Interviewer: The target is a single-stranded DNA-binding protein from Bacteroidota: MSTLRNKVQLVGHLGNDPLIKTTSTGTNYSVLRLATNDLFKNKAGEWVEEVQWHTLVVWGNQNNTIEKKCQRGTKLMVEGKLTYRNYENADGVKQYVTEIKVDNFMVLSESNGAKEDSPKLPDETEDDLPF

The starting design is a 66-residue minibinder: MTPEDAMQTLRELKRVIREKTADLRRAIRNGDSAAEIRQIANTVAMAKGLFRMWMDKYEMLKEMAQ

A model of the two together, with the target as the first chain:
């Protein structure tokens, strides 16, 4: 019964301009692609960065904010649930889909791409940050 | 991404924490519905959890830069 049993939290950037759709019963929804940067060690033991793509599904009135504030490149923080479904395509081949049903999100920055400010913060002794 | 990119995300998350904490206090003071108050509190909790995880990411990125 805890929300912690199925919870995903992500920070990333939208890969597409949102398209808001409406079901036959009048419910708004959108499907978004969110890119996150992940770190892993390769076979040589070197740290490498890999972009991971996540499919987000947003239902209902949250799409008002999506329409007003979001575009390709918008940075979001997202919370939701992992969902798994499958279906057979026209060729009879089973297709597996992993989606995140979005429960909550916030825009962290708009889509103009991060313009890198002068770095003064990689220093461990930078104490002017609000921690 | 760079350590600076991660630090920018930390600044953004801290801003959200500050703003939404103020929103939460105002919603309580104004007697907004329990559902509205819970939603704001959940947003604060989400941003705080992400902030902690991004601190770890920032530290890892600094180690990689060596």
């Amino acid at each position: 019964m805890s929300t912690l049993r199925n919870k995903v939290q992500l920070v990333g950037h939208l890969g597409n301009d949102p398209l808001i759709k409406t079901t036959s019963t009048g419910t708004n929804y959108s499907v978004l692609r969110l890119a996150t940067n992940d770190l892993f060690k390769n076979k040589a033991g070197e740290w490498v960065e890999e972009v991971q793509w996540h499919t987000l599904v947003v239902w209902g009135n949250q799409n008002n904010t999506i329409e007003k504030k979001c575009q390709r490149g918008t940075k979001l923080m997202v919370e939701g649930k992992l969902t798994y479904r499958n279906y057979e395509n026209a060729d009879g081949v089973k297709q597996y889909v992993t989606e995140i049903k979005v429960d909550n999100f916030m825009v962290l920055s708009e889509s103009n791409g991060a313009k890198e400010d002068s770095p003064k913060l990689p220093d461990e002794t930078e104490d002017d940050l609000p921690f | 991404m760079t350590p600076e990119d991660a630090m920018q995300t930390l600044r953004e998350l801290k801003r959200v924490i500050r703003e939404k904490t103020a929103d939460l206090r105002r919603a309580i003071r104004n007697g907004d519905s329990a559902a509205e108050i819970r939603q704001i509190a959940n947003t604060v909790a989400m941003a705080k959890g992400l902030f902690r995880m991004w601190m770890d990411k920032y530290e890892m990125l600094k180690e990689m830069a060596q």

How does it sit?

Designer: Two helices lie against the target's strands. On helix 1, Glu12 forms a salt bridge with target Lys75, and Leu13 rests on target Leu108. Helix 2 sets Leu50 against target Gln9, Val11 and Met77, and its far end reaches target Leu39 and Trp47. All structures and outcomes here are computed predictions, not measurements.

Interviewer: How does binding shift, if at all, with Q8L?

Designer: It isn't predicted to shift. On helix 1, Gln8 grazes target Asp117, while leucine meets target Pro119. Other contacts come and go, and we keep the starting design.

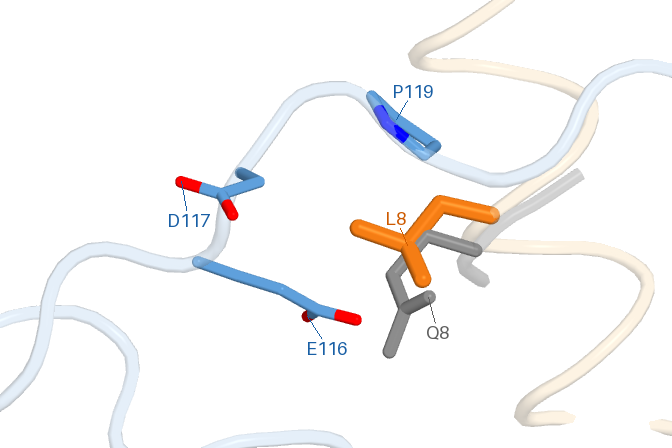
Q8L, with the old side chain gray, the new one orange, and target Glu116, Asp117 and Pro119 blue. The close-ups each come from a single predicted structure, whose polar contacts are dashed; only those that persist from model to model count as bonds in the text.

Interviewer: Does V44I with G49S make a tighter or looser binder?

Designer: Tighter, by prediction, so this becomes the working design. Both changes are on helix 2, and the pose shifts. Position 44 stays out of steady contact, but Ser49 gains a hydrogen bond to target Gln9 that glycine lacks. That bond plausibly helps, though neither change is isolated.

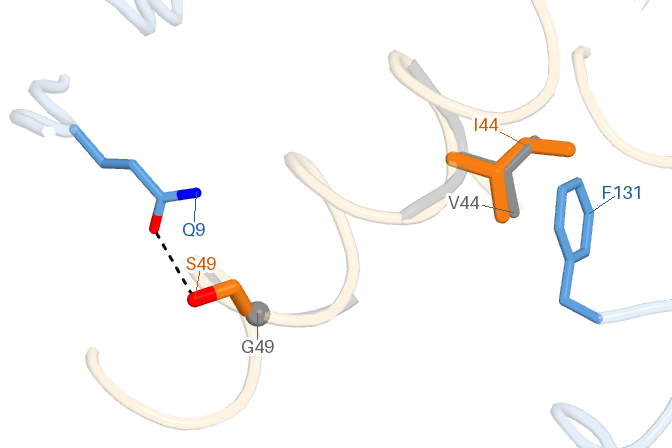
G49S and V44I near target Gln9 and Phe131, with the old binder overlaid on the new pose.

Interviewer: Does binding get worse or better with I44T and L50V?

Designer: Worse, the prediction says, so both are dropped. Position 44 still has no lasting contact. Valine at 50 keeps target Gln9 and Met77 but loses target Val11 as the pose moves. It may be too short, and both new residues also favor helices less.

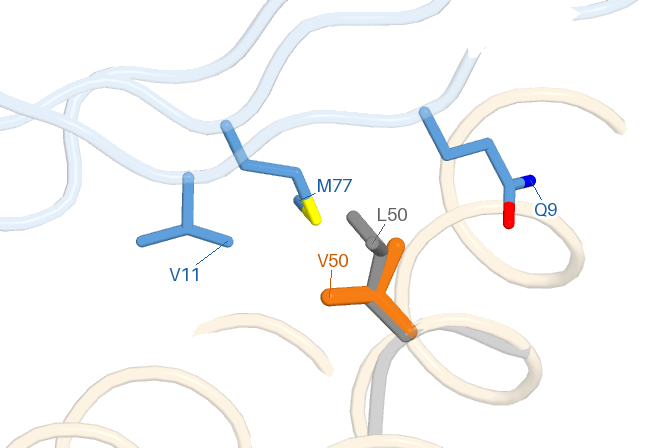
L50V near target Gln9, Val11 and Met77, with the old binder overlaid on the new pose.

Interviewer: What is the expected affinity change for Y58R?

Designer: A predicted increase, and it joins the working design. Tyr58 on helix 2 has no steady partner, and arginine only brushes target Asp123. The pose adjusts, bringing binder Leu50 against target Leu10 and binder Lys57 against target Leu39. The benefit may come from that reseating or from positive charge near an acidic loop.

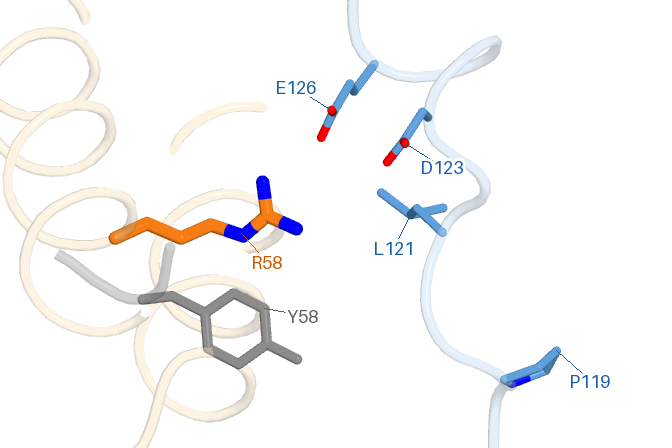
Y58R with target Pro119, Leu121, Asp123 and Glu126.

Interviewer: Would you expect L61T to help the binder engage?

Designer: No, I expect it to hinder engagement, so Leu61 stays. Late in helix 2, leucine lies against target Leu39, which the shorter, more polar threonine scarcely reaches. The contacts that came with Y58R also disappear.

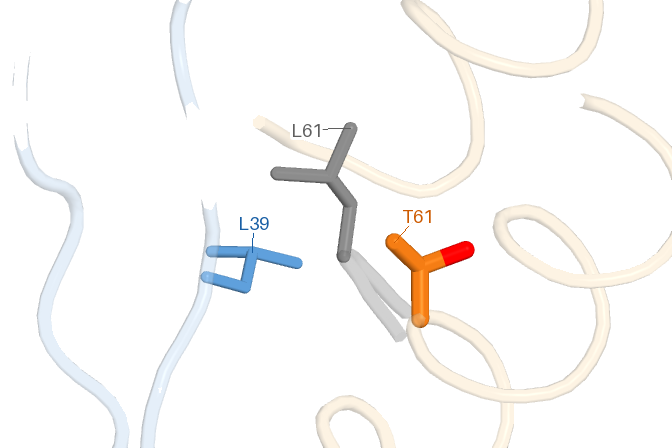
L61T with target Leu39.

Interviewer: Does binding shift with E4D?

Designer: No shift is predicted, and Glu4 stays. On helix 1 it sits near the like-charged target Glu116. Aspartate withdraws from that encounter, but binder Leu50 loses target Leu10, perhaps offsetting any relief.

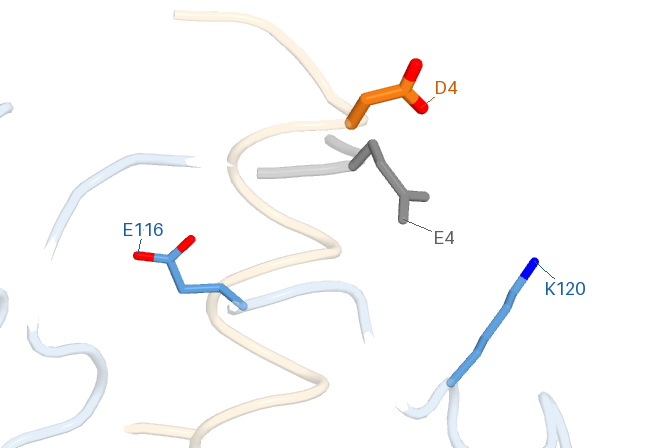
E4D with target Glu116 and Lys120.

Interviewer: Is K14Y with T43L tighter or looser than the working design?

Designer: Tighter, as modelled, and both carry forward. Lys14 on helix 1 has no steady contact by now, whereas tyrosine lies against target Leu121, Pro122 and Pro130. On helix 2, position 43 trades a hydrogen bond to target Asn104 for packing against target Met106. Binder Ile17 also gains target Phe131, and binder Phe51 gains target Leu121. Broader nonpolar contact may explain the result, but the credit can't be divided.

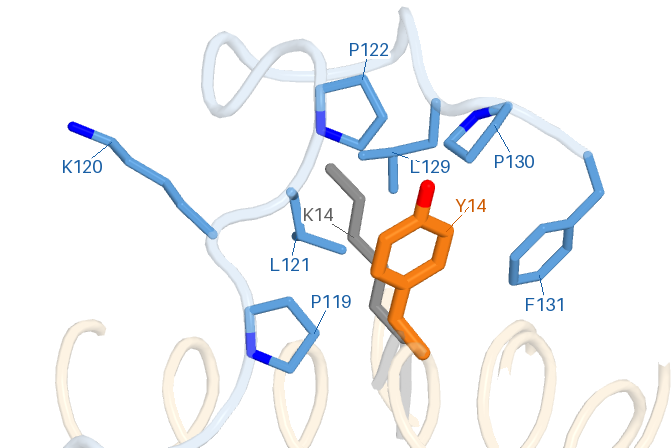
K14Y with target loop residues including Leu121, Pro122 and Pro130.

Interviewer: Is binding worse or better with Q8N and E63I?

Designer: Most likely neither, by prediction, so neither is kept. Position 8 loses faint contact with target Glu116 and Ser118. On helix 2, position 63 lets go of target Trp47, while Met64 picks up target Leu39. The lost contacts seem dispensable or compensated.

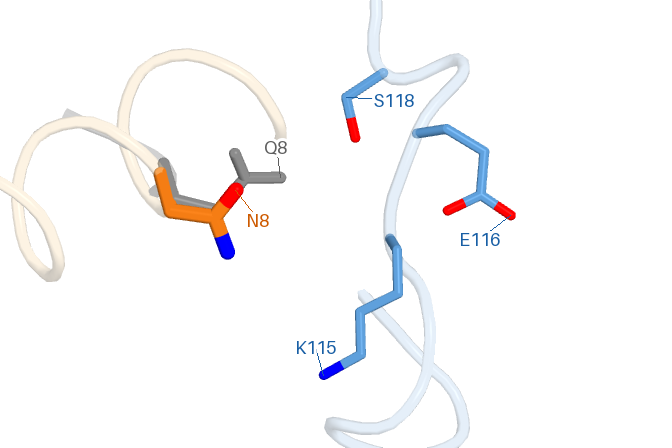
Q8N with target Lys115, Glu116 and Ser118.

Interviewer: What happens to expected affinity with R11F and K57L?

Designer: A decrease is predicted, and both are discarded. On helix 1, Arg11 skims the target loop, while phenylalanine settles on target Pro119. On helix 2, Leu57 keeps target Leu39 but loses lysine's hydrogen bond to the backbone of target Asn37. Binder Arg15 also loses its bond to the backbone of target Leu108. Those polar losses may outweigh the new packing.

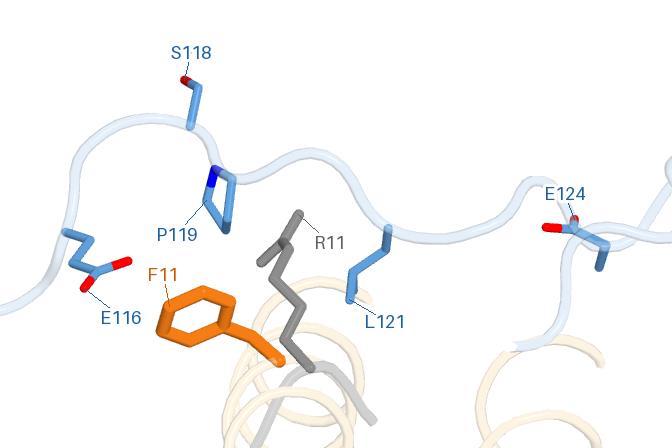
R11F with target Ser118, Pro119 and Leu121.

Interviewer: Should Y14N with E59P help engagement?

Designer: No, the pair is predicted to hinder it and is dropped. Asn14 gives up tyrosine's contacts with target Leu121, Pro122 and Pro130. Position 59 has no steady partner either way, but proline could distort helix 2. Either change might be responsible.

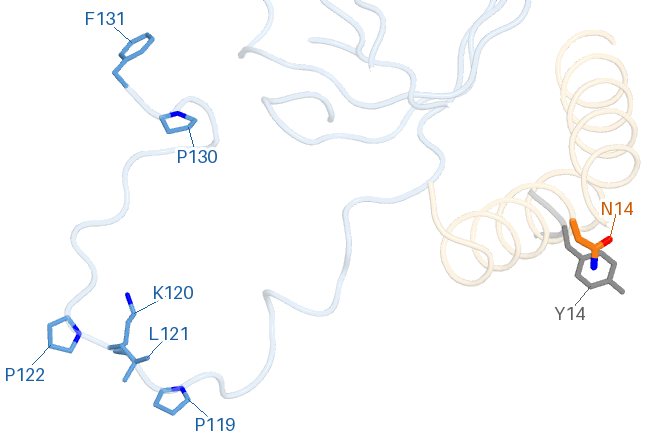
Y14N with target Leu121, Pro122 and Pro130.

Interviewer: Which way does binding shift with R11V, if at all?

Designer: Computed binding stays about level, so Arg11 remains. Valine replaces arginine's glancing touches with packing against target Pro119, Lys120 and Leu121. However, binder Arg15 loses target Pro119 and its hydrogen bond to target Leu108, which looks like an even trade.

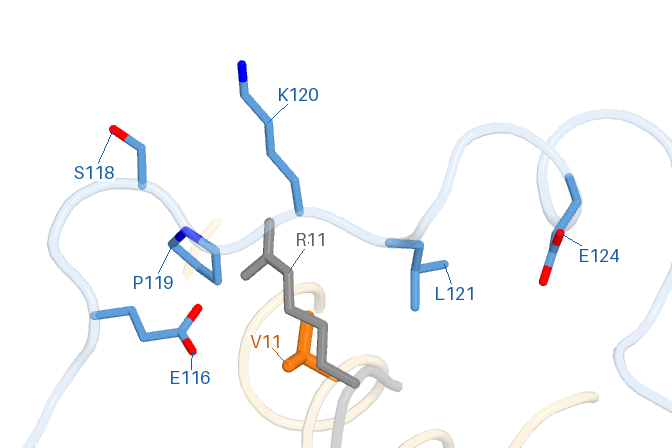
R11V with target Pro119, Lys120 and Leu121.

Interviewer: Tighter or looser with Q8N and L61K?

Designer: Looser, by prediction, and neither is kept. Asn8 again loses its light loop contacts. Lys61 still reaches target Leu39, but binder Lys57 swaps its bond to target Asn37 for a salt bridge with target Asp38. Since Q8N is tolerated alongside E63I, I suspect charged lysine is a poor substitute for leucine.

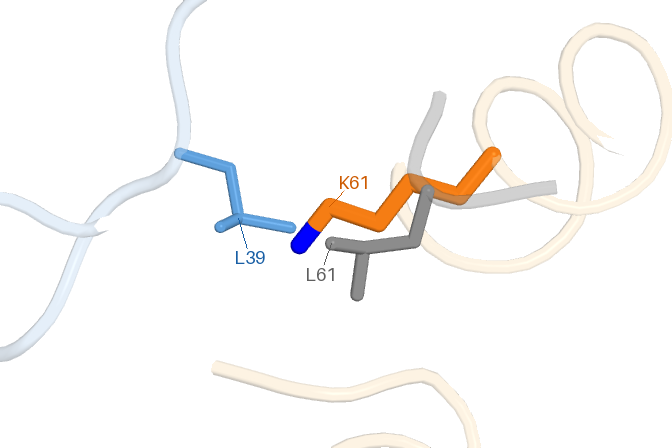
L61K near target Leu39, with the old binder overlaid on the new pose.

Interviewer: Does M64W make binding worse or better?

Designer: Worse, as modelled, so Met64 stays. Methionine touches target Trp47, and tryptophan adds target Leu39, but binder Lys57 loses that same leucine. The bulky ring may displace a more useful contact, though the contacts alone don't settle it.

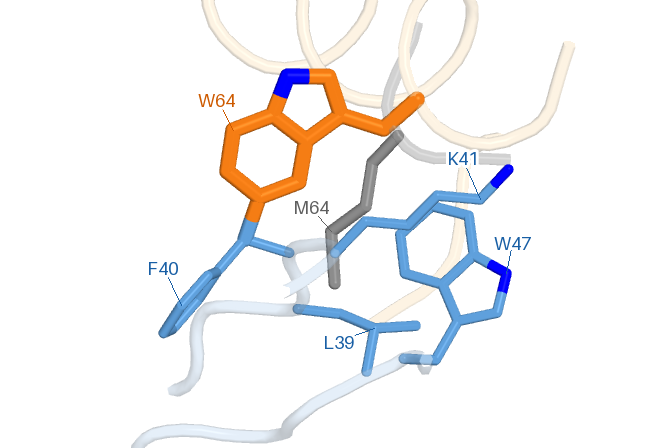
M64W near target Leu39 and Trp47, with the old binder overlaid on the new pose.

Interviewer: What affinity change do you expect from I17V with L50Y?

Designer: A large predicted decrease, and both are rejected. On helix 1, Val17 preserves isoleucine's contact with target Phe131. Tyr50 adds hydrogen bonds to the backbone of target Gln9 and Leu10 but loses target Met77, and distant contacts rearrange. The ring may fit poorly in leucine's space, although I17V could contribute.

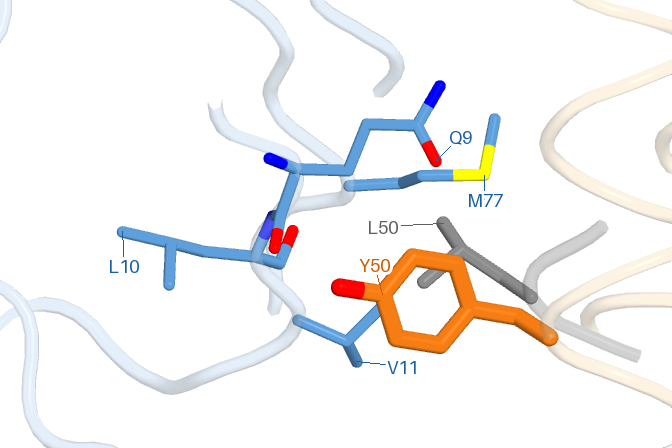
L50Y with target Gln9, Leu10, Val11 and Met77.

Interviewer: Would M1K with K20Y help the binder engage?

Designer: No, it is expected to hinder engagement severely, so both are dropped. At the binder's tip, Met1 touches target Asn37 and bonds through its backbone to target Glu49, while Lys20 on helix 1 leans on target Met106. The variant can't be placed reliably, so there are no trustworthy new contacts to explain the result.

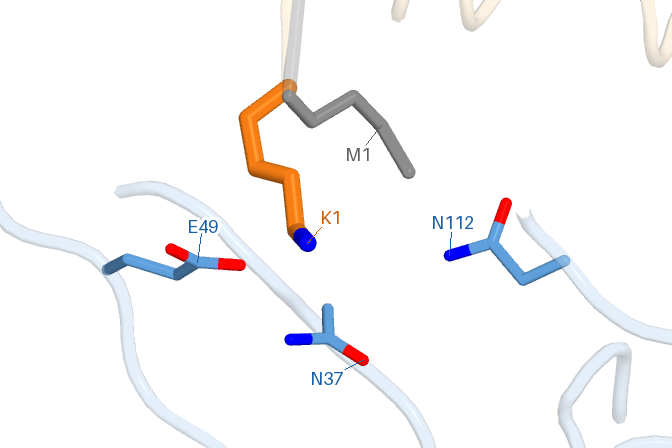
M1K with target Asn37, Glu49 and Asn112.

Interviewer: How does binding shift with L50A?

Designer: Sharply downward in the prediction, so Leu50 stays. Leucine spans target Gln9, Leu10, Val11 and Met77, whereas alanine only grazes the methionine. Binder Ser49 also loses its hydrogen bond. This isolated change suggests that leucine anchors helix 2 on the strands.

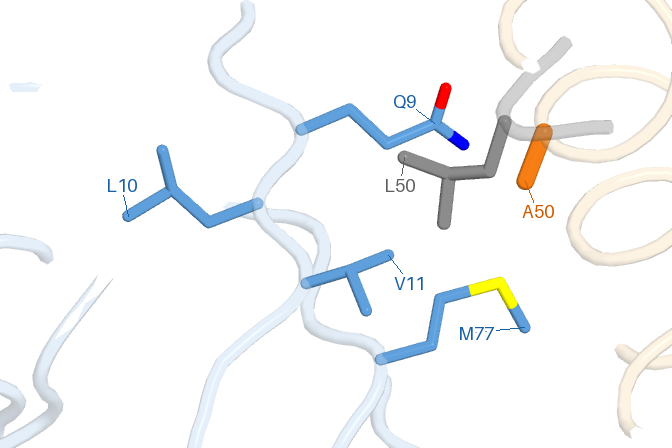
L50A with target Gln9, Leu10, Val11 and Met77.

Interviewer: Is the M64S variant tighter or looser?

Designer: Neither; predicted affinity roughly matches the working design, which stands. Serine still meets target Trp47, so a long side chain seems unnecessary. Binder Lys57 loses target Leu39 here too, so that loss alone can't explain the M64W result.

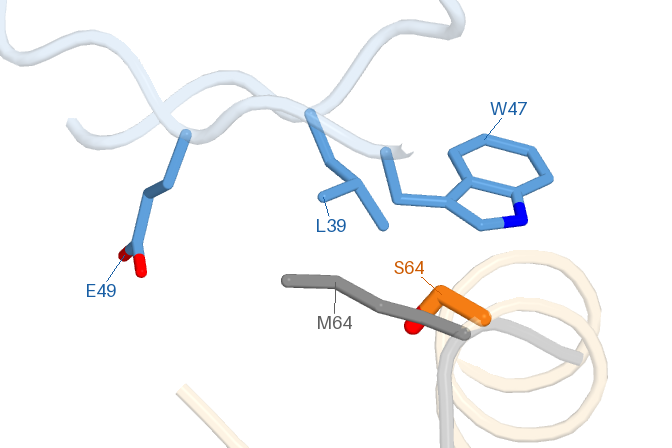
M64S with target Leu39, Trp47 and Glu49.

Interviewer: Does binding get worse or better with Y14W?

Designer: Neither, as computed, and Tyr14 stays. Tryptophan doesn't hold tyrosine's contacts with target Leu121, Pro122 and Pro130, and binder Ile17 loses target Phe131. The contacts don't explain this tolerance, which cautions against crediting the earlier gain to tyrosine's packing alone.

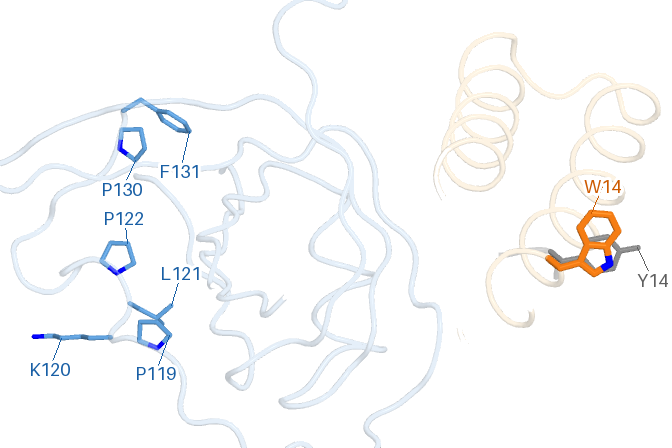
Y14W with target Leu121, Pro122, Pro130 and Phe131.

Interviewer: What is the expected affinity change for F51E?

Designer: A predicted decrease, so Phe51 stays. From helix 2, its ring gathers target Leu121, Leu129 and Phe131. Glutamate holds none of them, and binder Tyr14 loses part of its packing. A charge probably suits this greasy cluster poorly.

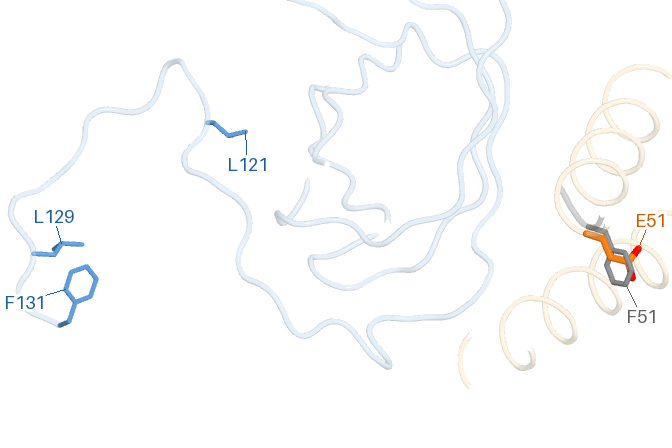
F51E with target Leu121, Leu129 and Phe131.

Interviewer: Which design comes out best overall?

Designer: The one carrying K14Y, T43L, V44I, G49S and Y58R. It is predicted to bind far better than the start, with a confidently modelled interface: MTPEDAMQTLRELYRVIREKTADLRRAIRNGDSAAEIRQIANLIAMAKSLFRMWMDKREMLKEMAQ

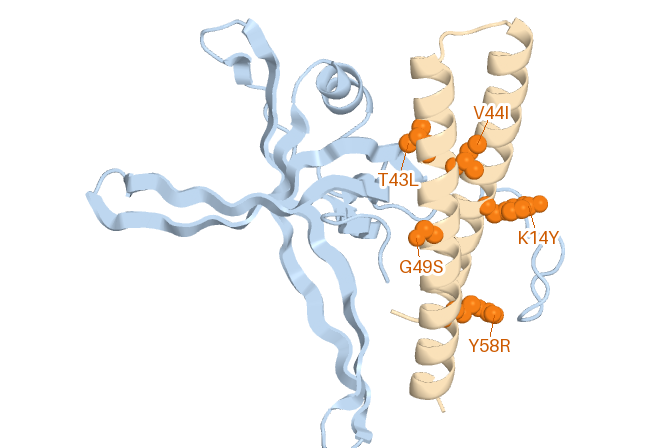
The final complex, with the target pale blue, the binder pale orange and the changed side chains as orange spheres.

Interviewer: So what does this target want from a binder?

Designer: The predictions most clearly favor leucine at binder position 50, fitted against target Gln9, Leu10, Val11 and Met77. They also favor nonpolar side chains at binder positions 51 and 61: phenylalanine for the target's hydrophobic loop residues, and leucine for target Leu39. Binder Arg58 is preferred to tyrosine near the acidic loop.

Paired changes support, less certainly, a small hydrogen-bonding residue at binder position 49, a hydrophobic one at 43, an aromatic at 14, and a lysine at 57 that reaches the target's backbone. Binder positions 4 and 8 look tolerant, and 64 accepts serine.

The predictions argue against shrinking or enlarging binder Leu50, putting charged or polar residues at 51 or 61, or placing tryptophan at 64. Proline within helix 2 is suspect, as is replacing Met1 and Lys20 together. They favor additions that leave the central packing and the hydrogen bonds to the target's backbone intact.